The target was a type II toxin-antitoxin system RelE/ParE family toxin from Adlercreutzia.

Target sequence: MKYTLEFYETETGSCPVADFLISLPAKARRKATTYFEVLEEGGPNLREPYTKHLRDGLYELRCQCGQDTMRFIFFYFENRIIAATNGFREKTRKTPARELRLADERRKDYVRRYSNEA

Starting nanobody, numbered sequentially along the chain: QVQLVESGGGLVQAGGSLRLSCAASGFIGSIIVMAWFRRAPGKEREFVAAINTSDGETFYTDSVKGRFTISRDHAKNTVSLQMNSLRPEDTAVYYCAALYWLRFREERVRYWGQGTRVTVSA

Predicted complex (target, then binder):
């Protein structure tokens, strides 16, 4: 099955992942884009250390950029991969609870809007 | 919610020049790339040129390098395509596009303009 990667958009059209990418230095932005392409191509076949299952169908993409690792939370919907949160820089090993809640909220909003009038 | 409106298309003789413009409005703050695509009669829409909205880096398909120049007026939220040394094979409908990616494929375009026709006669 071929997957298409999308960035989550709010109802007003803002795109948190894109906003985050704009804030990065050009080299980091290109690296993140490359990781998104790799995720899109590999889909469910892409494993650690590139992706990690967090919980309840939420996954983390780990983008290594120099000394920092940027993390993006994503989920699957049909044949799509939805990047749900901005990257966060990690000095801690665990995913912050706030990022998990945000990703779950955005997943619920996405599913509500893109189901056949569900 | 981004609206893109192209202008500047028309009829020109081979060897001539045209300048296309694309005015962007709405929530443009999230857009990483502004680009031009074109569709020639009977062909698929293809990438022409792009500019990164944050640092101004430009990208071109090989067939237009050295002839076309993409530029951005940040103050007016417009992107222009200066087309010089036009050839009959440049005849197409030209579309302004906004993307979140530095990979210039039609399926990654988030917003399209309605297109402006360019005809290059021999």
């Amino acid at each position: 099955m071929k997957y298409t990667l999308e960035f989550y958009e709010t109802e007003t059209g803002s795109c948190p992942v894109a906003d985050f990418l704009i804030s990065l230095p050009a080299k980091a932005r290109r690296k993140a884009t490359t990781y998104f392409e790799v995720l899109e191509e590999g889909g469910p076949n892409l494993r650690e250390p590139y992706t990690k299952h967090l919980r309840d169908g939420l996954y983390e993409l780990r983008c290594q950029c120099g000394q920092d690792t940027m993390r993006f939370i994503f989920f699957y919907f049909e044949n799509r991969i939805i990047a749900a949160t901005n990257g966060f820089r990690e000095k801690t090993r665990k995913t912050p609870a706030r990022e998990l809640r945000l990703a779950d909220e955005r997943r619920k909003d996405y599913v509500r809007r893109y189901s056949n009038e569900a | 919610q981004v609206q893109l409106v192209e202008s500047g298309g028309g009829l020109v003789q081979a060897g001539g020049s045209l300048r296309l413009s694309c005015a962007a409005s709405g929530f443009i703050g999230s857009i990483i790339v502004m680009a031009w695509f074109r569709r020639a009669p009977g062909k698929e829409r293809e990438f022409v040129a792009a500019i990164n909205t944050s640092d101004g880096e430009t990208f071109y398909t090989d067939s237009v390098k050295g002839r076309f120049t993409i530029s951005r007026d940040h103050a007016k939220n417009t992107v222009s395509l200066q087309m010089n040394s036009l050839r009959p094979e440049d005849t197409a409908v030209y579309y302004c596009a906004a993307l979140y990616w530095l990979r210039f494929r039609e399926e990654r375009v988030r917003y399209w303009g309605q297109g402006t026709r360019v005809t290059v006669s021999a």

Nothing was measured at the bench; all structures and effects on binding are a model's predictions.

Bearing the Asn52Gln substitution in CDR2, the first candidate was predicted to bind the target far more strongly. The starting nanobody had no reliably predicted pose, whereas this one settled into place with Gln52 hydrogen bonding to the target's Arg29. Glutamine carries the same amide as asparagine on a longer stalk, and the extra reach may have made that bond possible. This candidate became the baseline.

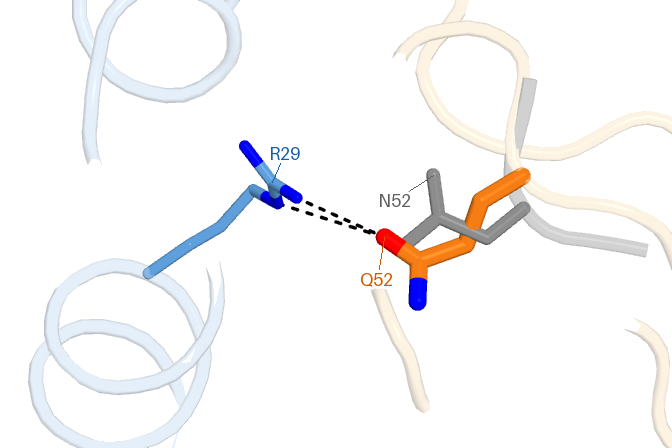
Asn52Gln beside target Arg29, with the old side chain in gray, the new one in orange and the target in blue. In every panel, a dashed line is a polar contact in that particular model; some don't hold up in repeat predictions, and the text doesn't count them.

With Phe27Trp and Ile31Thr in CDR1, predicted engagement with the target faded sharply. Phe27 had rested against target Gly13 and Ile31 had grazed target Ile22, but the variant could not be placed with confidence. Either the bulkier ring or the more polar threonine could have been responsible, and neither was kept.

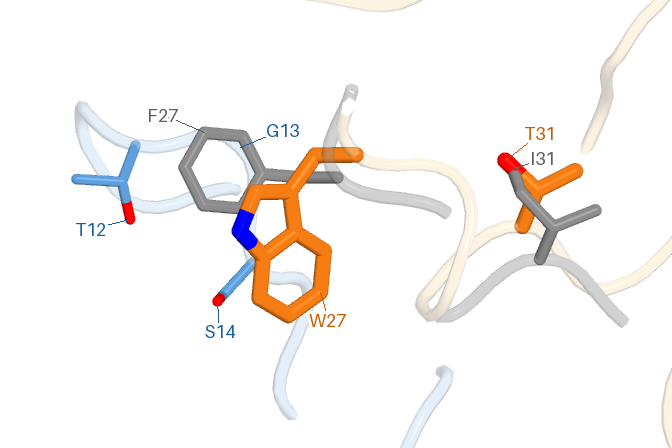
Phe27Trp and Ile31Thr, shown with target Thr12, Gly13 and Ser14.

Engineered into the baseline's CDR3, Leu102Arg and Arg110Ile greatly loosened predicted binding and left no dependable pose. Leu102 had lain against target Arg29 and Arg30, where another arginine would probably be repelled. Arg110 had formed a salt bridge with target Glu9, which isoleucine cannot do. Both substitutions were dropped.

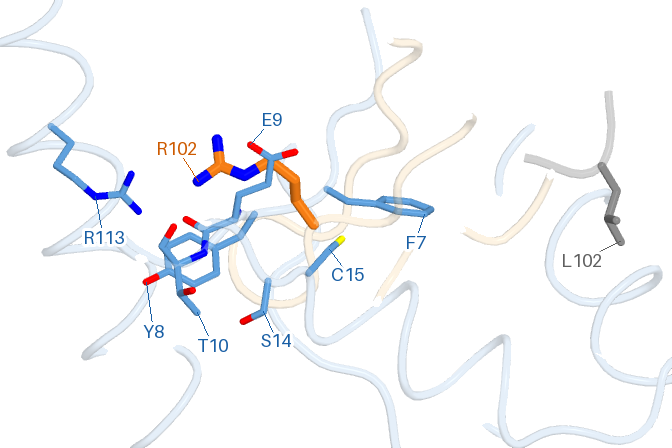
Leu102Arg laid onto the earlier design's pose, with target residues including Phe7, Glu9, Cys15 and Arg113.

Carrying Ile32Leu in CDR1 and Arg108Asn in CDR3, the binder was expected to hold the target much more strongly. Ile32 had touched target Ala18, Leu21 and Ile22, while leucine, which branches farther from the backbone, lay against Ile22 and Arg29. Asn108 replaced a salt bridge to target Glu40 with a hydrogen bond.

Meanwhile, the binder's Arg103 left target Thr33 and Thr34 and gained its own salt bridge to Glu40. The benefit could have come from the new packing, the rearranged charges or both. The pair joined Gln52 in the new baseline.

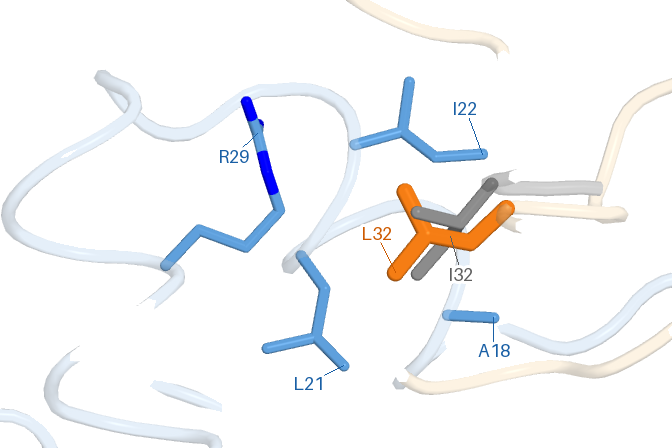
Ile32Leu among target Ala18, Leu21, Ile22 and Arg29.

The Arg103Pro variant's modelled engagement fell steeply. In CDR3, Arg103 had formed salt bridges with Glu37, Glu40 and Glu41 on a target helix. Proline only leaned on Glu37, and the binder's Asn108 lost its hydrogen bond to Glu40. Removing the charge probably hurt, and proline may also have constrained the loop.

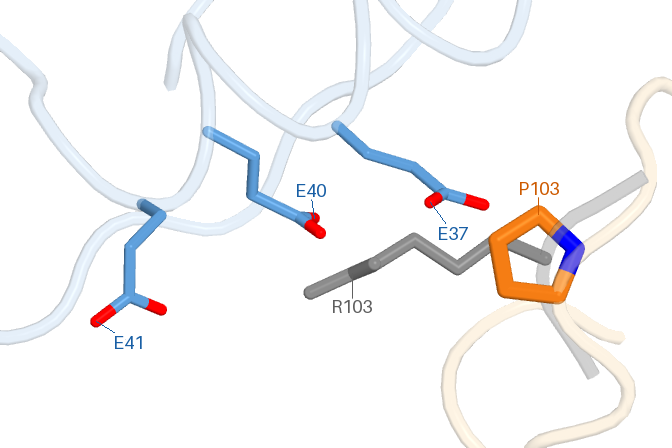
Arg103Pro facing target Glu37, Glu40 and Glu41.

Introduced at the same baseline position, Arg103Tyr weakened predicted binding. Tyrosine still sat against target Glu37, but the salt bridges were gone. Its hydroxyl may be tolerable near carboxylates, yet it apparently could not stand in for a positive charge.

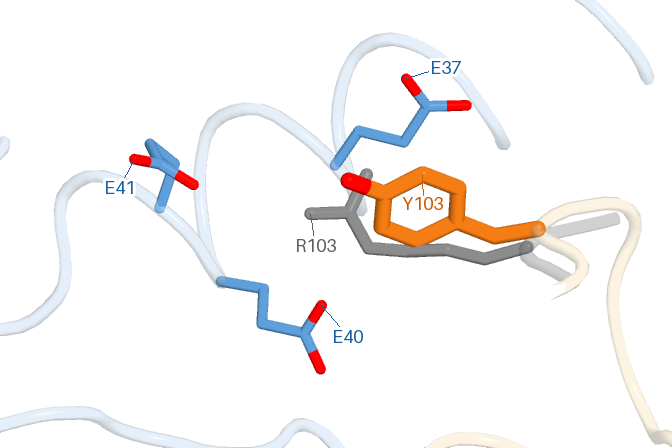
Arg103Tyr with the target's Glu37, Glu40 and Glu41.

With Arg103Phe instead, the binder was predicted to bind far less strongly. The ring contacted target Thr33, Thr34 and Glu37, and the binder's Arg105 picked up a salt bridge to Glu37. However, Arg103's bridges vanished, binder Trp101 left target Phe7, and binder Tyr111 lost its bond to target Glu9. Extra packing seemed a poor trade for charge pairing, and arginine stayed.

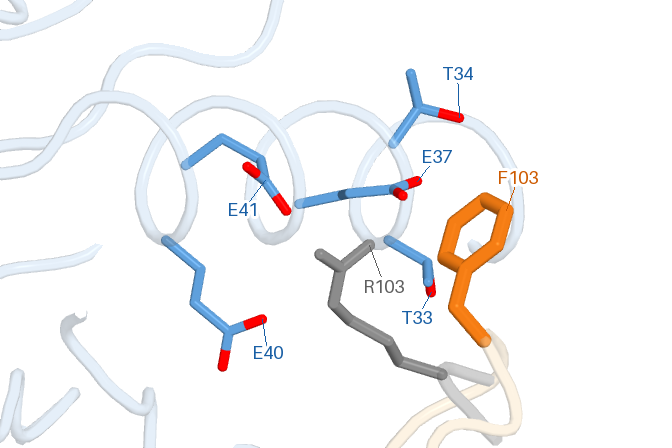
Arg103Phe alongside target Thr33, Thr34, Glu37, Glu40 and Glu41.

The Leu102Ile candidate's predicted engagement remained about steady. Leucine had packed against target Thr33, whereas isoleucine only brushed Thr33 and Glu37, and the binder's Arg103 lost its bridge to Glu37. This CDR3 position seemed to tolerate a similar hydrophobic side chain, but with no clear gain, the baseline kept leucine.

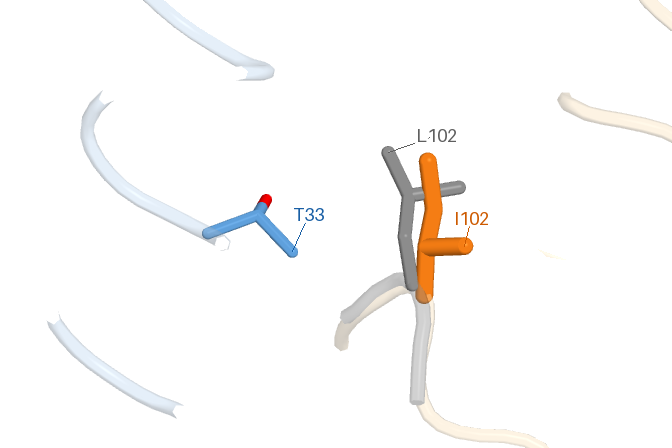
Leu102Ile next to target Thr33.

Built into the baseline together, Phe27Gln in CDR1 and Trp101Ile in CDR3 loosened computed binding. Position 27 shifted from target Gly13 and Ser14 to Thr12 and Gly13. Trp101 had spanned target Leu5, Phe7, Thr33, Phe36 and Glu40, of which isoleucine reached only Thr33 and Phe36. The binder's Arg103 displaced its Leu102 as a partner for Thr33, and its Asn108 let go of Glu40. Reduced hydrophobic coverage was a plausible cause, though Gln27 may have contributed.

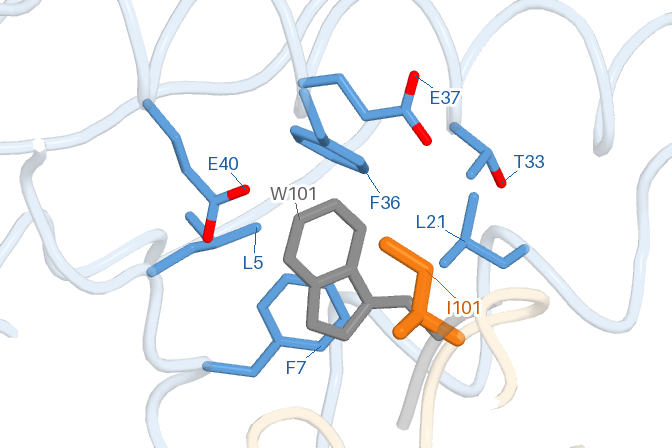
Trp101Ile with target residues including Leu5, Phe7, Thr33 and Phe36.

Bearing Trp101Phe alone, the binder was expected to bind much more weakly, and no trustworthy pose emerged. Tryptophan had stretched from a target strand to a target helix, and the smaller ring may have been unable to cover both. Being aromatic did not appear to be enough.

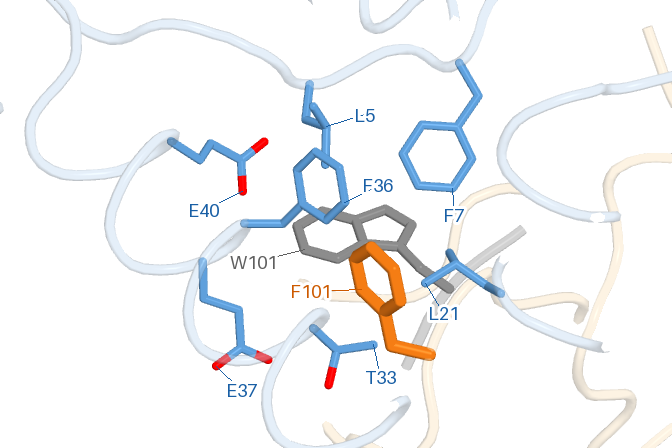
Trp101Phe amid target Leu5, Phe7, Leu21, Thr33, Phe36, Glu37 and Glu40.

For the CDR1 variant Ile28Thr, predicted engagement dropped markedly. Ile28 had made no lasting contact, while threonine hydrogen bonded to the backbone of target Thr12 and Ser14. In exchange, binder Phe27 came off target Gly13 and Ser14, and binder Ser30 lost its bond to the backbone of target Cys15. The new bonds may have pulled the loop out of a better arrangement.

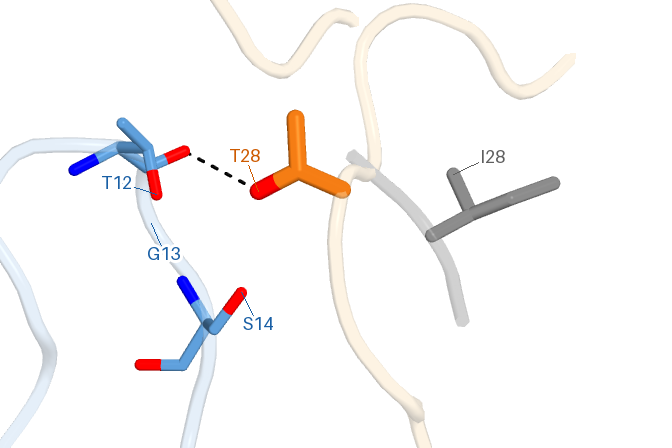
Ile28Thr near target Thr12, Gly13 and Ser14, with the old binder laid onto the new pose.

Added to the baseline, Met34Arg in CDR1 and Trp101Tyr in CDR3 reduced predicted affinity. Neither residue at position 34 touched the target consistently. Tyr101 retained target Leu5, Phe7 and Phe36 and hydrogen bonded to Glu40, but lost Thr33. That bond might explain why this candidate suffered less than Trp101Phe, although an indirect effect of Arg34 could not be excluded.

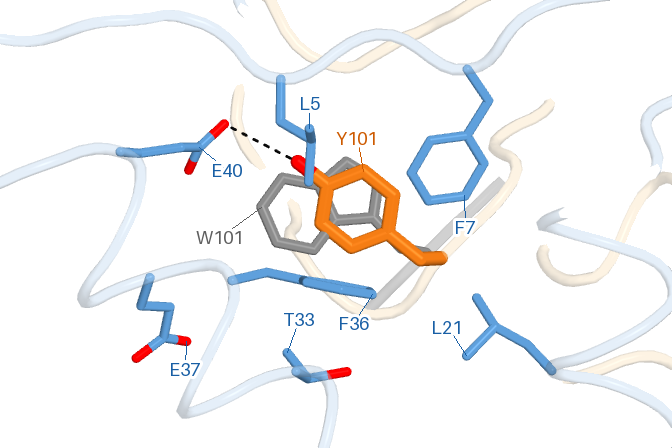
Trp101Tyr with target residues including Leu5, Phe7, Phe36 and Glu40.

With Tyr100Ser in CDR3, the binder was modelled as binding far less tightly. Tyrosine had covered target Phe7, Glu9, Cys15 and Ala18 and hydrogen bonded to Glu9, while serine kept only Phe7. Binder Tyr111 also lost its bond to Glu9, and binder Arg103 its bridge to target Glu37. Serine offers a hydroxyl too, but presumably lacked the ring's reach and surface.

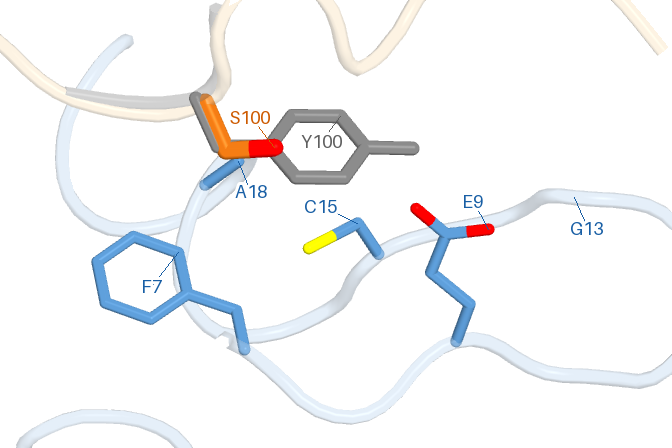
Tyr100Ser beside target Phe7, Glu9, Gly13, Cys15 and Ala18.

Expected engagement declined sharply for the candidate combining Gln52Ala in CDR2 with Tyr111Arg in CDR3. Gln52's hydrogen bond to target Arg29 and Tyr111's to target Glu9 both disappeared, and neither replacement found a stable partner, even though arginine's charge would seem to suit a glutamate. Either loss could have driven the result.

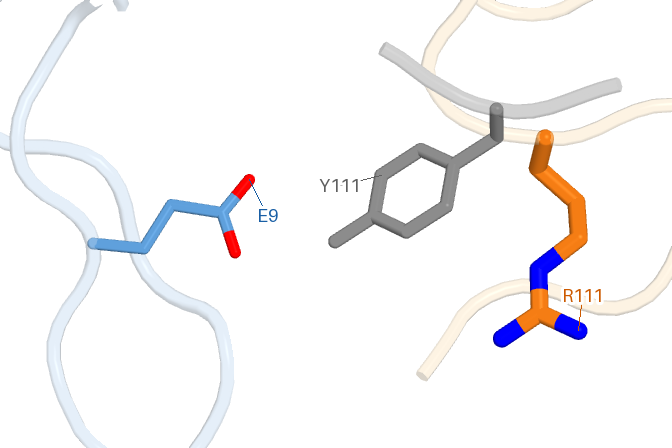
Tyr111Arg shown with target Glu9.

Engineered into CDR3, Tyr100His and Tyr111Leu greatly weakened predicted binding relative to the baseline. Histidine preserved Tyr100's contacts, including the hydrogen bond to target Glu9. Leu111 could not bond to Glu9, and the binder's Phe27 slipped off target Gly13 and Ser14. Those losses offered an explanation, but histidine's smaller ring may also have made the same contacts less well.

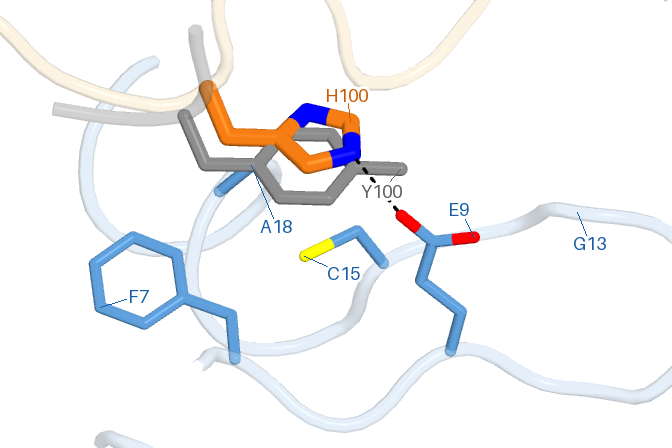
Tyr100His among target Phe7, Glu9, Gly13, Cys15 and Ala18.

Carrying Tyr100Lys and Trp101Leu, the binder was predicted to hold on far less strongly. Lysine bonded to the backbone of target Leu5 but kept only Phe7 of tyrosine's partners, and leucine missed target Leu5 and Glu40. Binder Arg103 and Arg110 gained contacts with target Thr33 and Cys15, respectively, yet binder Ser30 lost its bond to Cys15, and binder Gln52 and Asp55 released target Arg29. Removing both CDR3 rings seemingly unsettled the other loops too.

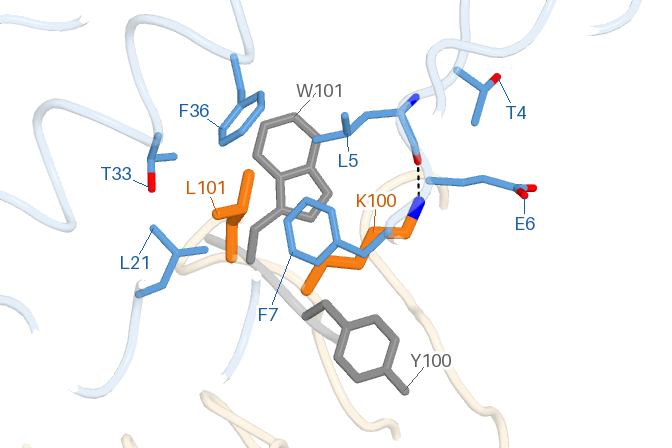
Trp101Leu and Tyr100Lys with target residues including Leu5, Phe7, Thr33 and Phe36.

The Ser30Gln variant's computed engagement faded substantially. In CDR1, glutamine kept serine's hydrogen bonds to target Asp19 and the Cys15 backbone, and added packing against Ser14 and Asp19. These local contacts did not explain the drop. The binder's Asp55 did lose its salt bridge to target Arg29, so the longer side chain may have nudged the nanobody out of position.

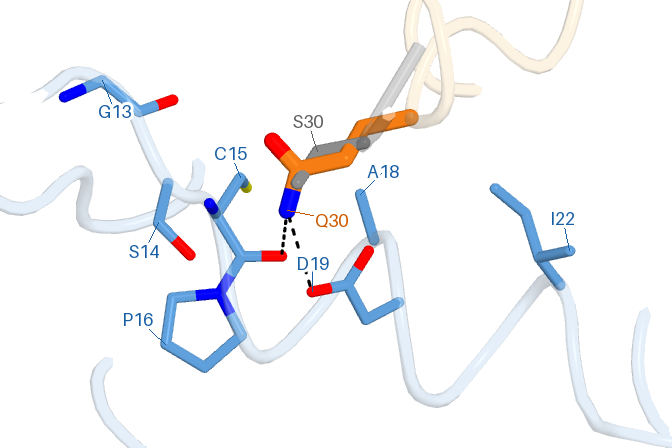
Ser30Gln near target residues including Ser14, Cys15 and Asp19.

Placed in the baseline together, Ser30Gln and the CDR3 substitution Arg105Ser severely loosened predicted binding, leaving no reliable pose. Arg105 had bridged to target Glu40 while sitting near the like charge of target Lys2, and serine would remove both attraction and repulsion. Since Ser30Gln was already costly alone, the share due to Arg105Ser was unclear.

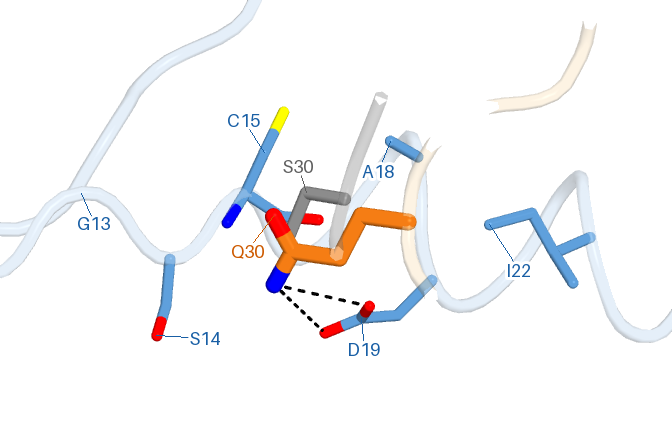
Ser30Gln with target Gly13, Ser14, Cys15, Ala18, Asp19 and Ile22.

The best design overall was the fourth candidate, carrying Ile32Leu, Asn52Gln and Arg108Asn. It had a confidently modelled interface and was predicted to bind far better than the start.

Final sequence: QVQLVESGGGLVQAGGSLRLSCAASGFIGSILVMAWFRRAPGKEREFVAAIQTSDGETFYTDSVKGRFTISRDHAKNTVSLQMNSLRPEDTAVYYCAALYWLRFREENVRYWGQGTRVTVSA

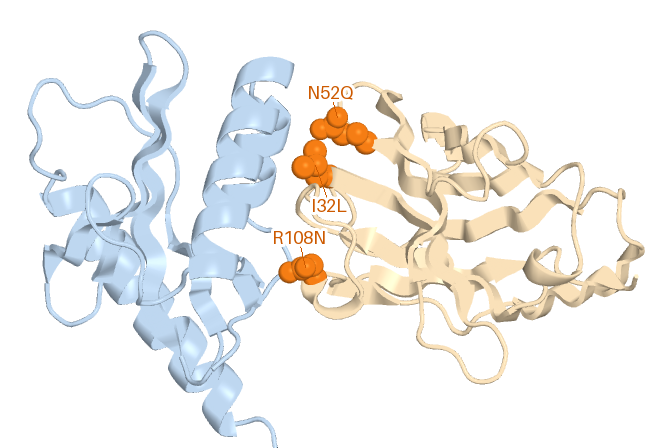
The whole final complex, with the target in pale blue, the binder in pale orange and side chains that differ from the start as orange spheres.

For this target, the predictions favored a CDR3 that combined large aromatic side chains with a well-placed positive charge. That meant tryptophan at 101 across target Leu5, Phe7, Thr33 and Phe36, tyrosine at 100 over target Phe7 and Glu9, and arginine at 103 facing target Glu37, Glu40 and Glu41. Position 102 accepted leucine or isoleucine. In CDR2, glutamine at 52 was preferred to asparagine beside target Arg29, while CDR1 did best with a small serine at 30 against target Cys15 and Asp19 and with isoleucine at 28. The binder's Phe27, Leu32, Asn108, Arg110 and Tyr111 also belonged to the favored interface, though each was only varied alongside another position.

The predictions argued against shrinking the rings at 100 and 101, neutralizing 103, or lengthening 30 to glutamine. They also cautioned against adding a contact at the expense of established ones, since several candidates gained hydrogen bonds or packing and were still expected to bind more weakly.